# Mutating a minibinder against ribosomal protein L23a

The target is L23a, a protein of the large ribosomal subunit. Its binding site comprises an exposed strand, two neighbouring helices and a hydrophobic C-terminal tail. Every structure and effect here is a prediction, with no binding measurements behind it.

Target sequence: MKKIEDNNTLVFIVDVKANKHQIKQTVKKLYDIDVAKVNTLIRPDGEKKAYVQLAPDYDALDVANKIGII

Starting binder, 84 residues: DNPSSGERYEIELEIPYNEPLGPGITVAYVTLYLSFASRKEALETLEMIRERALKRFEKRNISEEDIRRFRRRVEELRRRILSQ

Predicted structure:
């Protein structure tokens, strides 16, 4: 039995100047995917992580293929 | 290890990407988080990710250091999943 329903989130490292709205719109526009939610976190070393949660009907592997990382 | 106890097989894998998306947005890597109930599915998926990511690295000017780190992490995950 295969379960990936808890892992519909991609994590990006982005410039600290990028805000949630900019990240969401850029990902949606470039890859034509529905982004449910973006959360950001600035690490102690100054890097910004963006947690991009996909709409429920997306599979993380399918999106990874679509954006070209695999 | 104890495969019959409802154990999960997890893949947390940083994949070098090096993609500039726009002003102030460059994506250095993307992390996949996957969780499986089946060891077989986890190992098969990990191998598929490894093969496909390595082909992409050739096209994306990914550094040798990042490729080496990626290969090392994949082998770590494979060993962990096999030993669970």
């Amino acid at each position: 039995m295969k379960k990936i329903e808890d892992n519909n989130t991609l994590v990006f490292i982005v410039d600290v100047k990028a805000n949630k709205h900019q990240i969401k719109q850029t990902v949606k526009k470039l890859y034509d995917i529905d982004v449910a939610k973006v959360n950001t976190l600035i690490r102690p070393d100054g890097e910004k992580k963006a947690y991009v949660q996909l709409a429920p009907d997306y599979d993380a592997l399918d999106v990874a293929n679509k954006i070209g990382i695999i | 290890d104890n495969p019959s106890s409802g154990e999960r097989y997890e893949i947390e894998l940083e994949i070098p990407y090096n993609e500039p998306l726009g002003p102030g947005i460059t994506v250095a890597y993307v992390t996949l988080y996957l969780s499986f109930a089946s060891r077989k599915e986890a190992l098969e998926t990990l191998e598929m990710i490894r093969e496909r990511a390595l082909k992409r690295f050739e096209k994306r000017n990914i550094s040798e250091e990042d490729i080496r780190r990626f290969r090392r992490r994949v082998e770590e995950l494979r060993r962990r999943i096999l030993s669970q």

Each mutant is made from the current lead, initially this starting binder, and compared with it. Mutations are always in the binder.

## The tail and the site's margins

Arginine 8 to leucine is paired with alanine 53 to aspartate. Arg8 hydrogen-bonds to the backbone of the target's Lys3, while Ala53, in the binder's helix, grazes the target's Ile69 and Ile70. By the model, this mutant is much less likely to bind and is dropped. It has no reliable docked position. Either the lost hydrogen bond or a charge beside two isoleucines could be responsible.

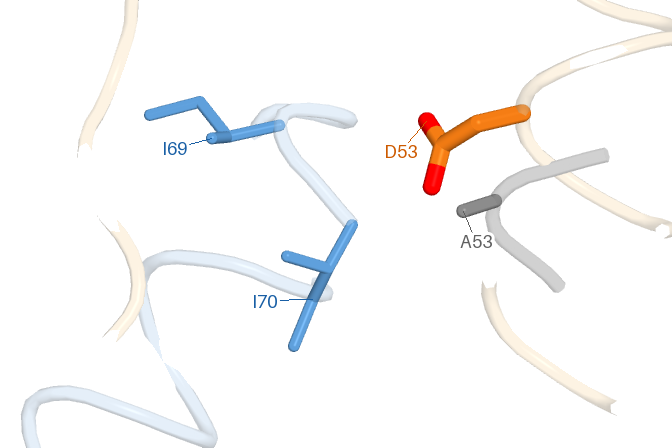
Alanine 53 to aspartate near Ile69 and Ile70, with the old side chain gray, the new one orange and target residues blue. In every panel, a dashed line is a polar contact in that particular model; the description keeps to bonds found in a majority of the models.

Glutamate 19 to leucine alters a residue that only brushes the target's Tyr31. The predicted chance of binding hardly moves, and the lead stays. Leucine is just as distant, so this position probably contributes little.

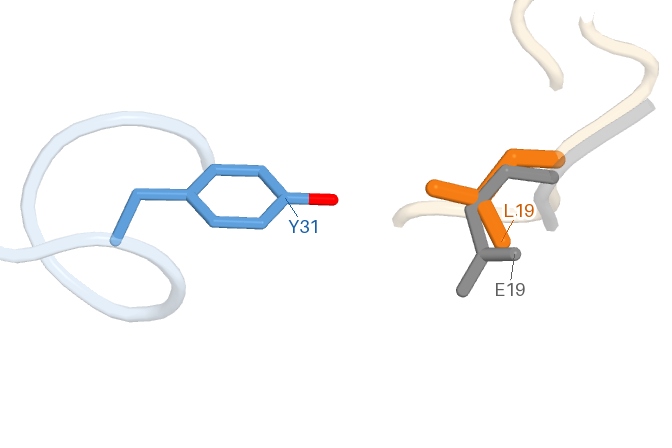
Glutamate 19 to leucine, with the target's Tyr31.

## The paired strands

Threonine 31 to isoleucine comes with alanine 53 to leucine. Thr31, in the binder's third strand, forms a backbone hydrogen bond with the target's Val11, and Ala53 scarcely reaches the tail. The model finds this mutant more likely to bind, and it becomes the current lead. Ile31 keeps the bond and adds packing against Val11, while Leu53 rests on the target's Ile70. Both add hydrophobic contact, plausibly outweighing two hydrogen bonds lost by the binder's Tyr17, but their shares cannot be separated.

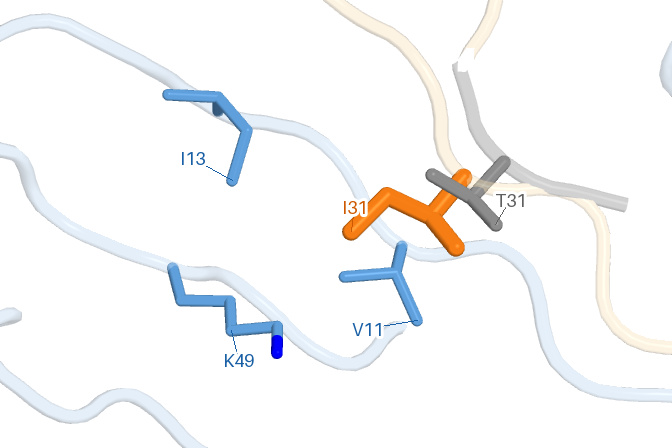
Threonine 31 to isoleucine, with the target's Val11, Ile13 and Lys49.

Alanine 28 to lysine and tyrosine 33 to phenylalanine lie along the same strand. Ala28 pairs with the backbone of the target's Ile13, and Tyr33 lightly touches its Asp6 and Asn7. Binding becomes more likely in the model, so both are carried forward. Lys28 retains the pairing and forms a salt bridge with the target's Glu47, while Phe33 only skims Asn7. The charge pair is an attractive explanation, though neither mutation is tested alone.

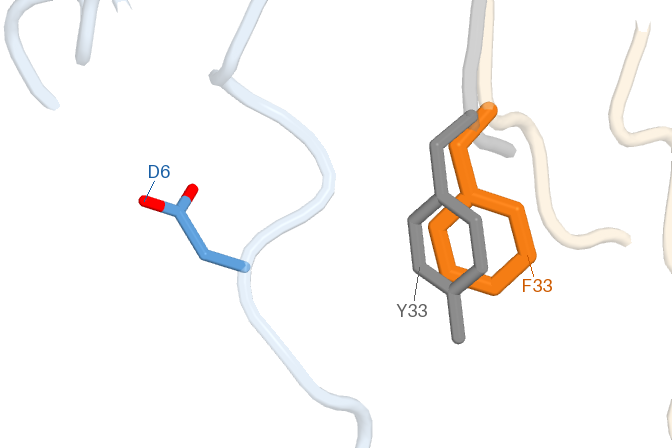
Tyrosine 33 to phenylalanine, with the target's Asp6.

Tyrosine 29 to arginine replaces a residue that lies against the target's Ile13 and bonds to its backbone. This mutant is predicted to be more likely to bind and takes over as the current lead. Arg29 preserves both contacts and adds a salt bridge to Glu47, despite approaching the target's positively charged Arg43. The gain could come from the charge or from exchanging a ring for a flexible chain.

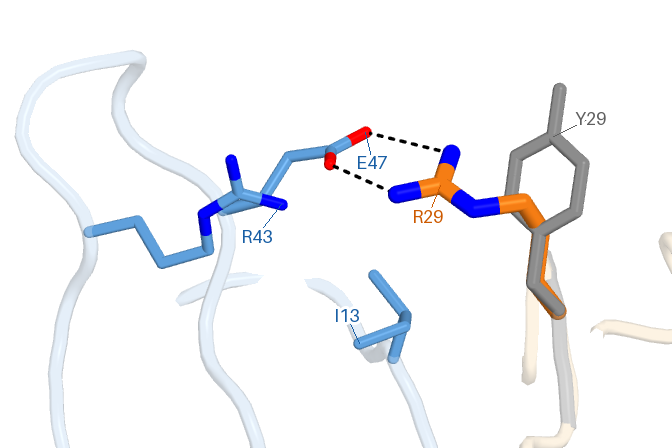
Tyrosine 29 to arginine, with the target's Ile13, Arg43 and Glu47.

Arginine 29 to histidine changes that same residue, with its contacts to Ile13 and Glu47. The modelled likelihood of binding falls sharply, and Arg29 stays. Histidine holds Ile13 but loses the salt bridge, and the binder's Leu21 and Ile25 give up contacts with the target's first helix. A ring here may disturb how the whole binder sits.

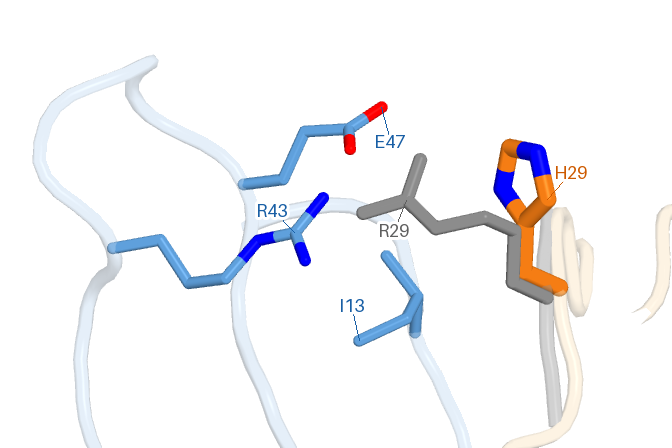
Arginine 29 to histidine, with the target's Ile13, Arg43 and Glu47.

## The loop and strands across the site

Tyrosine 17 to valine is combined with glycine 22 to threonine. Tyr17 reaches from a loop onto the target's Ile69, and Gly22 is barely in contact with its Thr26 and Leu30. The pair is much less likely to bind, by the model, and is discarded. Val17 hardly reaches Ile69. Thr22 meets Thr26, but the binder's Leu21 and Ile25 lose contacts. Shortening the one residue or crowding the other could explain this.

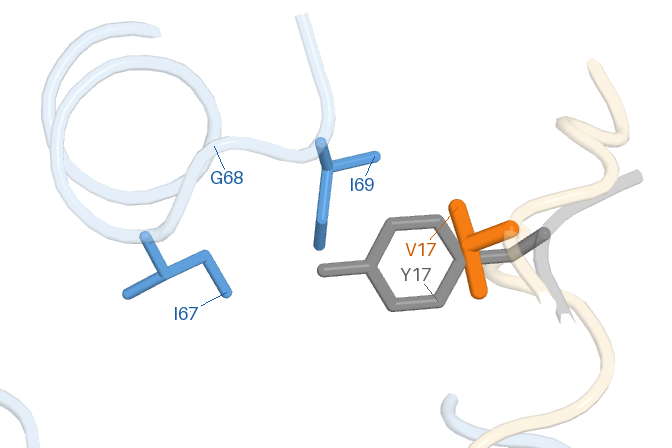
Tyrosine 17 to valine, with the target's Ile67, Gly68 and Ile69.

Tyrosine 17 to methionine changes the residue on Ile69 by itself. The model rates binding far less likely, so tyrosine remains. Methionine still touches Ile69, but the binder's Arg56 and Arg60 lose hydrogen bonds to the tail's backbone, with Arg56 finding another at Gly68. The broad ring may position the tail better than a flexible chain can.

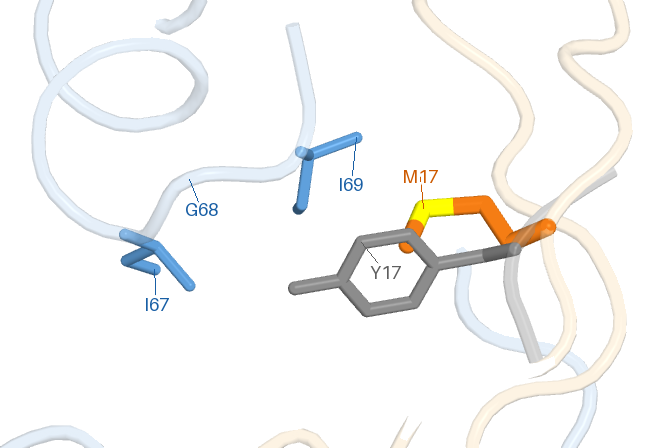
Tyrosine 17 to methionine, with the target's Ile67, Gly68 and Ile69.

Arginine 29 to histidine returns alongside serine 35 to alanine. Arg29 contacts Ile13 and Glu47, and Ser35 has a hydrogen bond involving the backbone with the target's Asn7. This mutant too is predicted to be far less likely to bind and is set aside. The binder shifts, His29 lacks the salt bridge, and Ala35 makes no lasting contact. Since histidine alone is already costly, little can be concluded about Ser35.

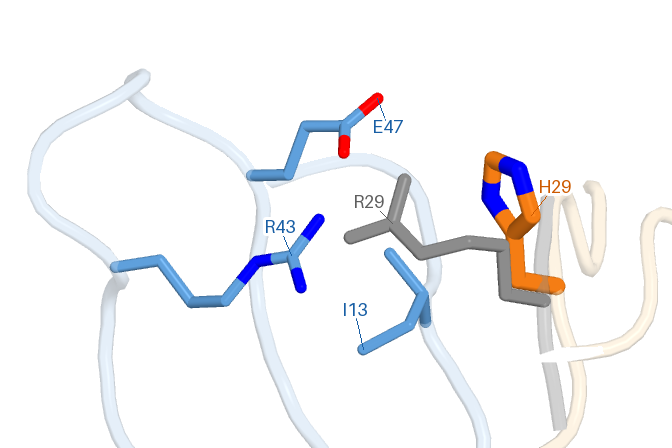
Arginine 29 to histidine, shown with the target's Ile13, Arg43 and Glu47.

Arginine 29 to isoleucine puts a branched hydrocarbon in place of the residue spanning Ile13 and Glu47. By the model, binding is about as likely as before, and the lead is unchanged. Ile29 keeps both Ile13 contacts, with neither the salt bridge nor the nearby repulsion from Arg43. The bridge therefore seems dispensable, and shape may matter more than charge.

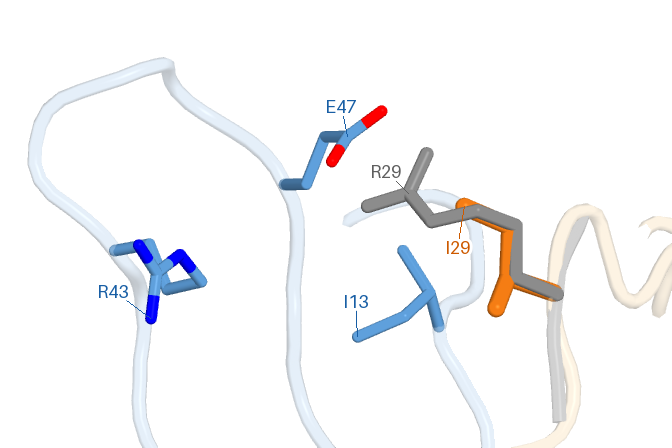
Arginine 29 to isoleucine, with the target's Ile13, Arg43 and Glu47.

## Against the helices and tail

Leucine 21 to tyrosine alters a second-strand residue nestled among the target's Phe12, Thr26, Val27 and Tyr31, with a backbone hydrogen bond to the last. It leaves the binder much less likely to bind in the model and is not kept. Tyr21 touches only the target's Tyr31 and Ile67, suggesting that the ring is too large for leucine's pocket.

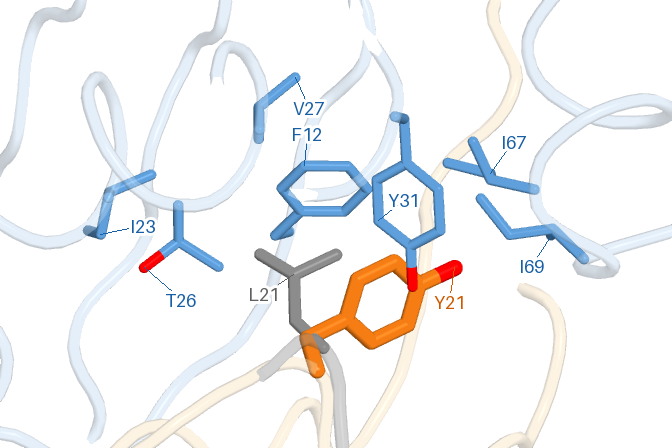
Leucine 21 to tyrosine, with target residues including Phe12, Thr26, Val27, Tyr31 and Ile67.

Isoleucine 25 to valine accompanies arginine 60 to methionine. Ile25 covers the target's Ala18, Gln22, Ile23 and Thr26, while Arg60 bonds to the backbone of its Gly68 and Ile69. Predicted binding is less likely, and the lead stands. Val25 no longer reaches Ile23 or Thr26, and Met60 has no stable contact. Either loss could account for the decline.

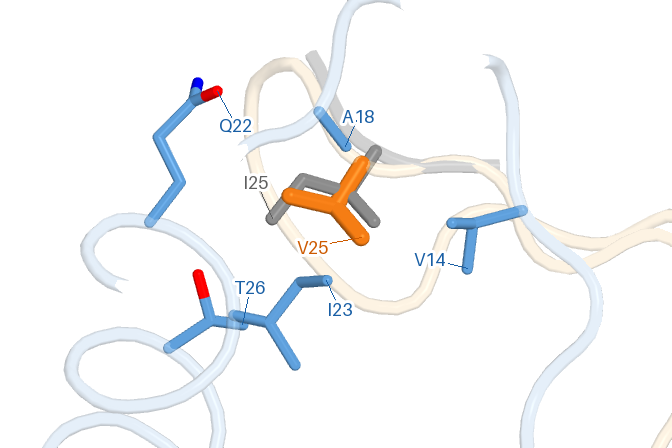
Isoleucine 25 to valine, with the target's Val14, Ala18, Gln22, Ile23 and Thr26.

Arginine 29 to phenylalanine and leucine 53 to phenylalanine replace the partners of the target's Ile13 and Glu47 and of its Ile70, respectively. The model makes this mutant far less likely to bind, and neither is retained. Phe29 holds Ile13 without the salt bridge, while Phe53 loses steady contact with the target. Another ring at 29 is suspect, but so is the lost tail packing.

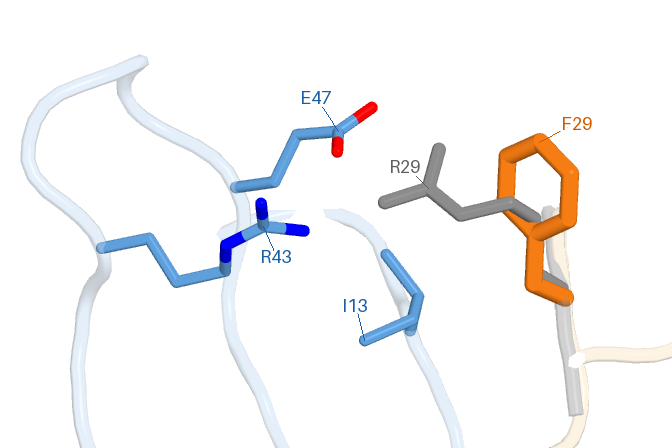
Arginine 29 to phenylalanine, with the target's Ile13, Arg43 and Glu47.

Isoleucine 25 to threonine is tried with leucine 53 to isoleucine. Ile25 sits at the start of the target's first helix, and Leu53 on Ile70. The result is less likely to bind, by the model, and is passed over. Ile53 still meets Ile70, whereas Thr25 only skims its neighbours. That points toward the smaller, polar residue at 25, without isolating it.

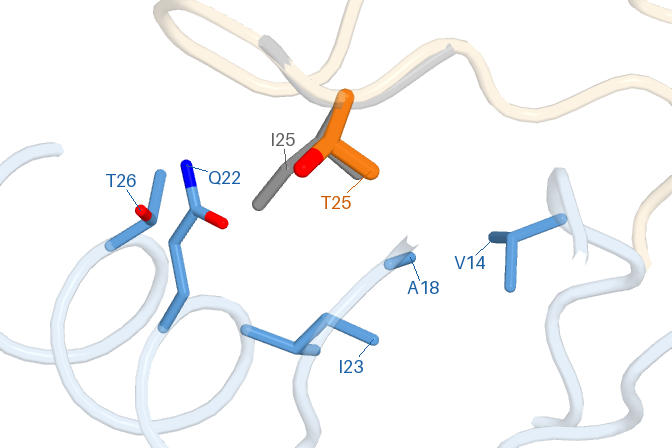
Isoleucine 25 to threonine, with the target's Val14, Ala18, Gln22, Ile23 and Thr26.

Isoleucine 15 to leucine comes with leucine 32 to histidine. Ile15 presses on the target's Ile69, and Leu32 loosely borders its Leu10, Ala60, Leu61 and Ala64. The computed chance of binding drops steeply, leaving the lead in place. No dependable complex emerges. A polar ring may suit that hydrophobic patch poorly, although the altered branching at 15 could also matter.

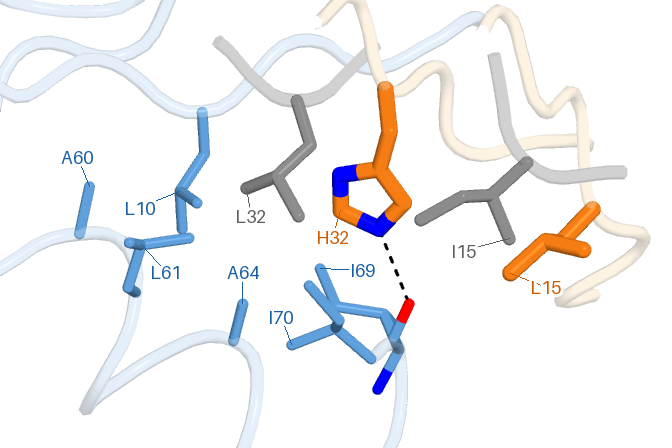
Leucine 32 to histidine and isoleucine 15 to leucine, with the target's Leu10, Ala60, Leu61, Ala64, Ile69 and Ile70.

Arginine 60 to leucine replaces the hydrogen-bond donor to the target's Gly68 and Ile69. The mutant is neither more nor less likely to bind in the model, and Arg60 stays. Leu60 makes no persistent contact, but the binder's Arg56 picks up Gly68, perhaps compensating. This hints that valine 25 was the costlier half of the earlier pair.

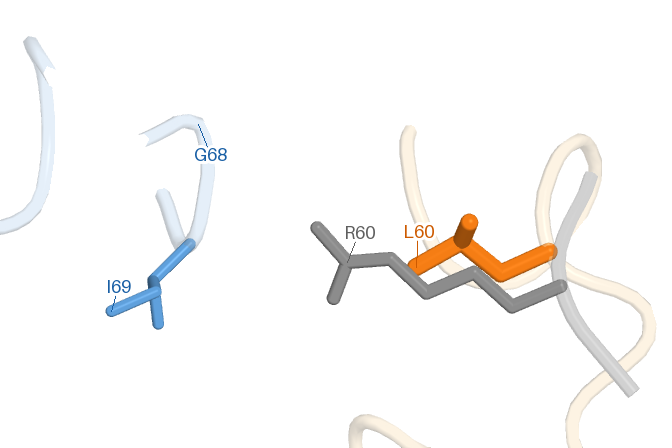
Arginine 60 to leucine, with the target's Gly68 and Ile69.

## Where strand meets tail

Valine 30 to threonine is paired with leucine 53 to tryptophan. Val30 lies against the target's Phe12 and Ile69, and Leu53 against Ile70. Binding is predicted to be much less likely, so both are dropped. Thr30 keeps its neighbours, but Trp53 moves onto Ile69 and bonds to its backbone. The binder shifts, and its Ile15 and Leu21 lose packing. Tryptophan's bulk or a hydroxyl in a nonpolar spot may be responsible.

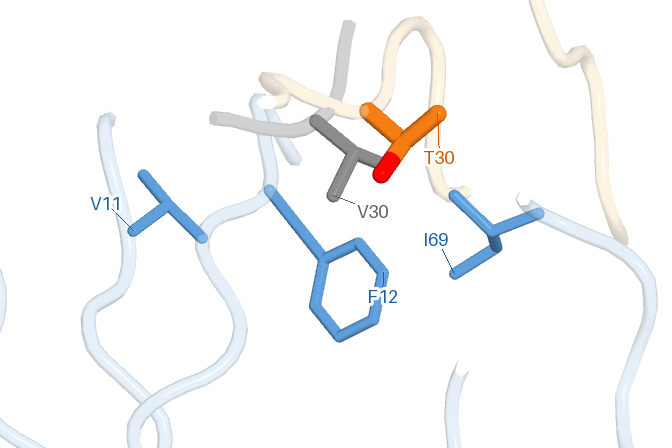
Valine 30 to threonine, with the target's Val11, Phe12 and Ile69.

Arginine 29 to tyrosine and isoleucine 31 to threonine restore two starting residues, replacing those on the target's Ile13, Glu47 and Val11. By the model, the mutant is far less likely to bind, and the lead holds. The backbone bonds survive, but the salt bridge and Val11 packing go, as does much of the binder's Leu21 packing. This agrees with the earlier gains, though it does not isolate position 31.

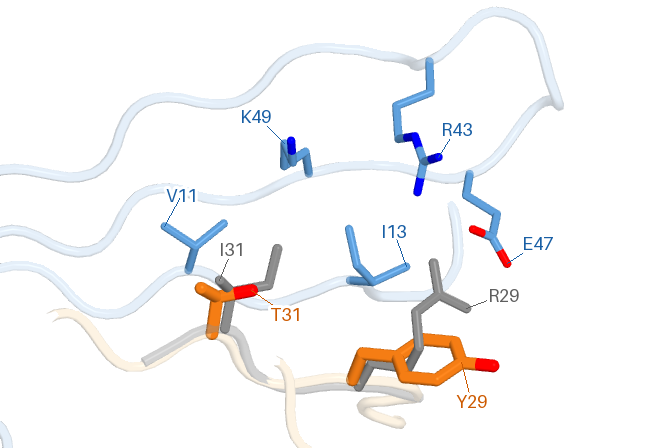
Arginine 29 to tyrosine and isoleucine 31 to threonine, with the target's Val11, Ile13, Arg43, Glu47 and Lys49.

Valine 30 to proline changes the strand residue touching Phe12 and Ile69. The model judges it much less likely to bind, and valine is kept. Proline touches both, but neighbouring Arg29 loses its backbone bond and packing with the target's Ile13. Proline's constrained backbone and missing amide hydrogen probably distort the strand.

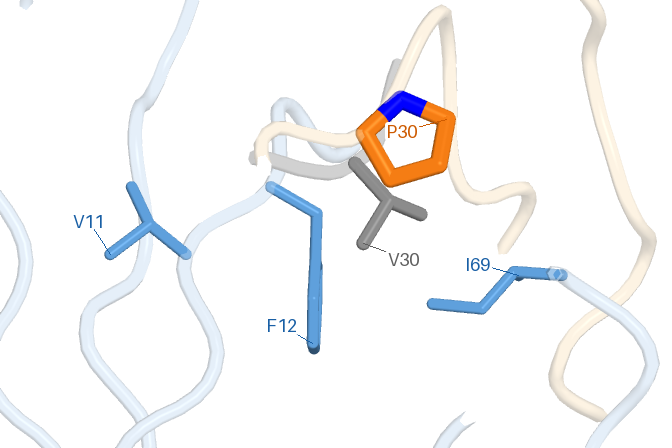
Valine 30 to proline, with the target's Val11, Phe12 and Ile69.

## What the target wants

The best design carries Lys28, Arg29, Ile31, Phe33 and Leu53. It has a confidently modelled interface and is predicted to be far more likely to bind than the starting binder.

Final sequence: DNPSSGERYEIELEIPYNEPLGPGITVKRVILFLSFASRKEALETLEMIRERLLKRFEKRNISEEDIRRFRRRVEELRRRILSQ

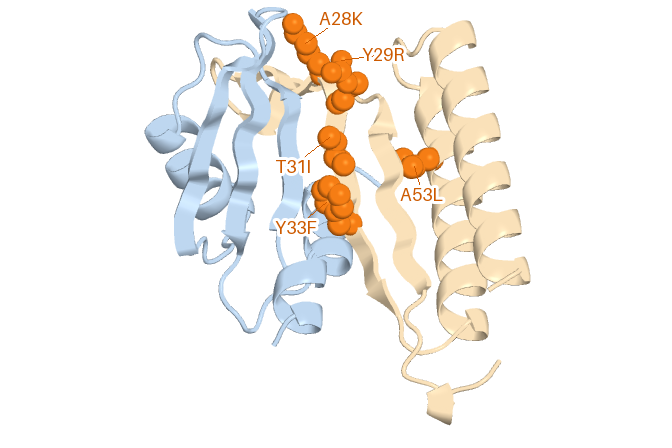
The final complex, with the target pale blue, the binder pale orange and side chains that differ from the start as orange spheres.

The predictions favor a regular strand through binder positions 28 to 31, paired with the target's Val11 and Ile13. The best arrangement has lysine at 28 near Glu47, arginine or isoleucine at 29, and valine and isoleucine at 30 and 31. Rings at 29 and proline at 30 are best avoided.

Around that strand, the predictions favor closely fitted hydrophobic side chains: Leu21 in the pocket beside the target's Phe12, Ile25 against its first helix, Ile15 and the Tyr17 ring on its Ile69, and Leu53 on its Ile70. Tyrosine at 21 and methionine at 17 are disfavored on their own. Smaller residues at 25, polar ones at 30 or 32, and aspartate or aromatics at 53 also look unfavorable, though only from paired mutations. Binder positions 19 and 60 appear more forgiving, since each accepts leucine with little predicted change.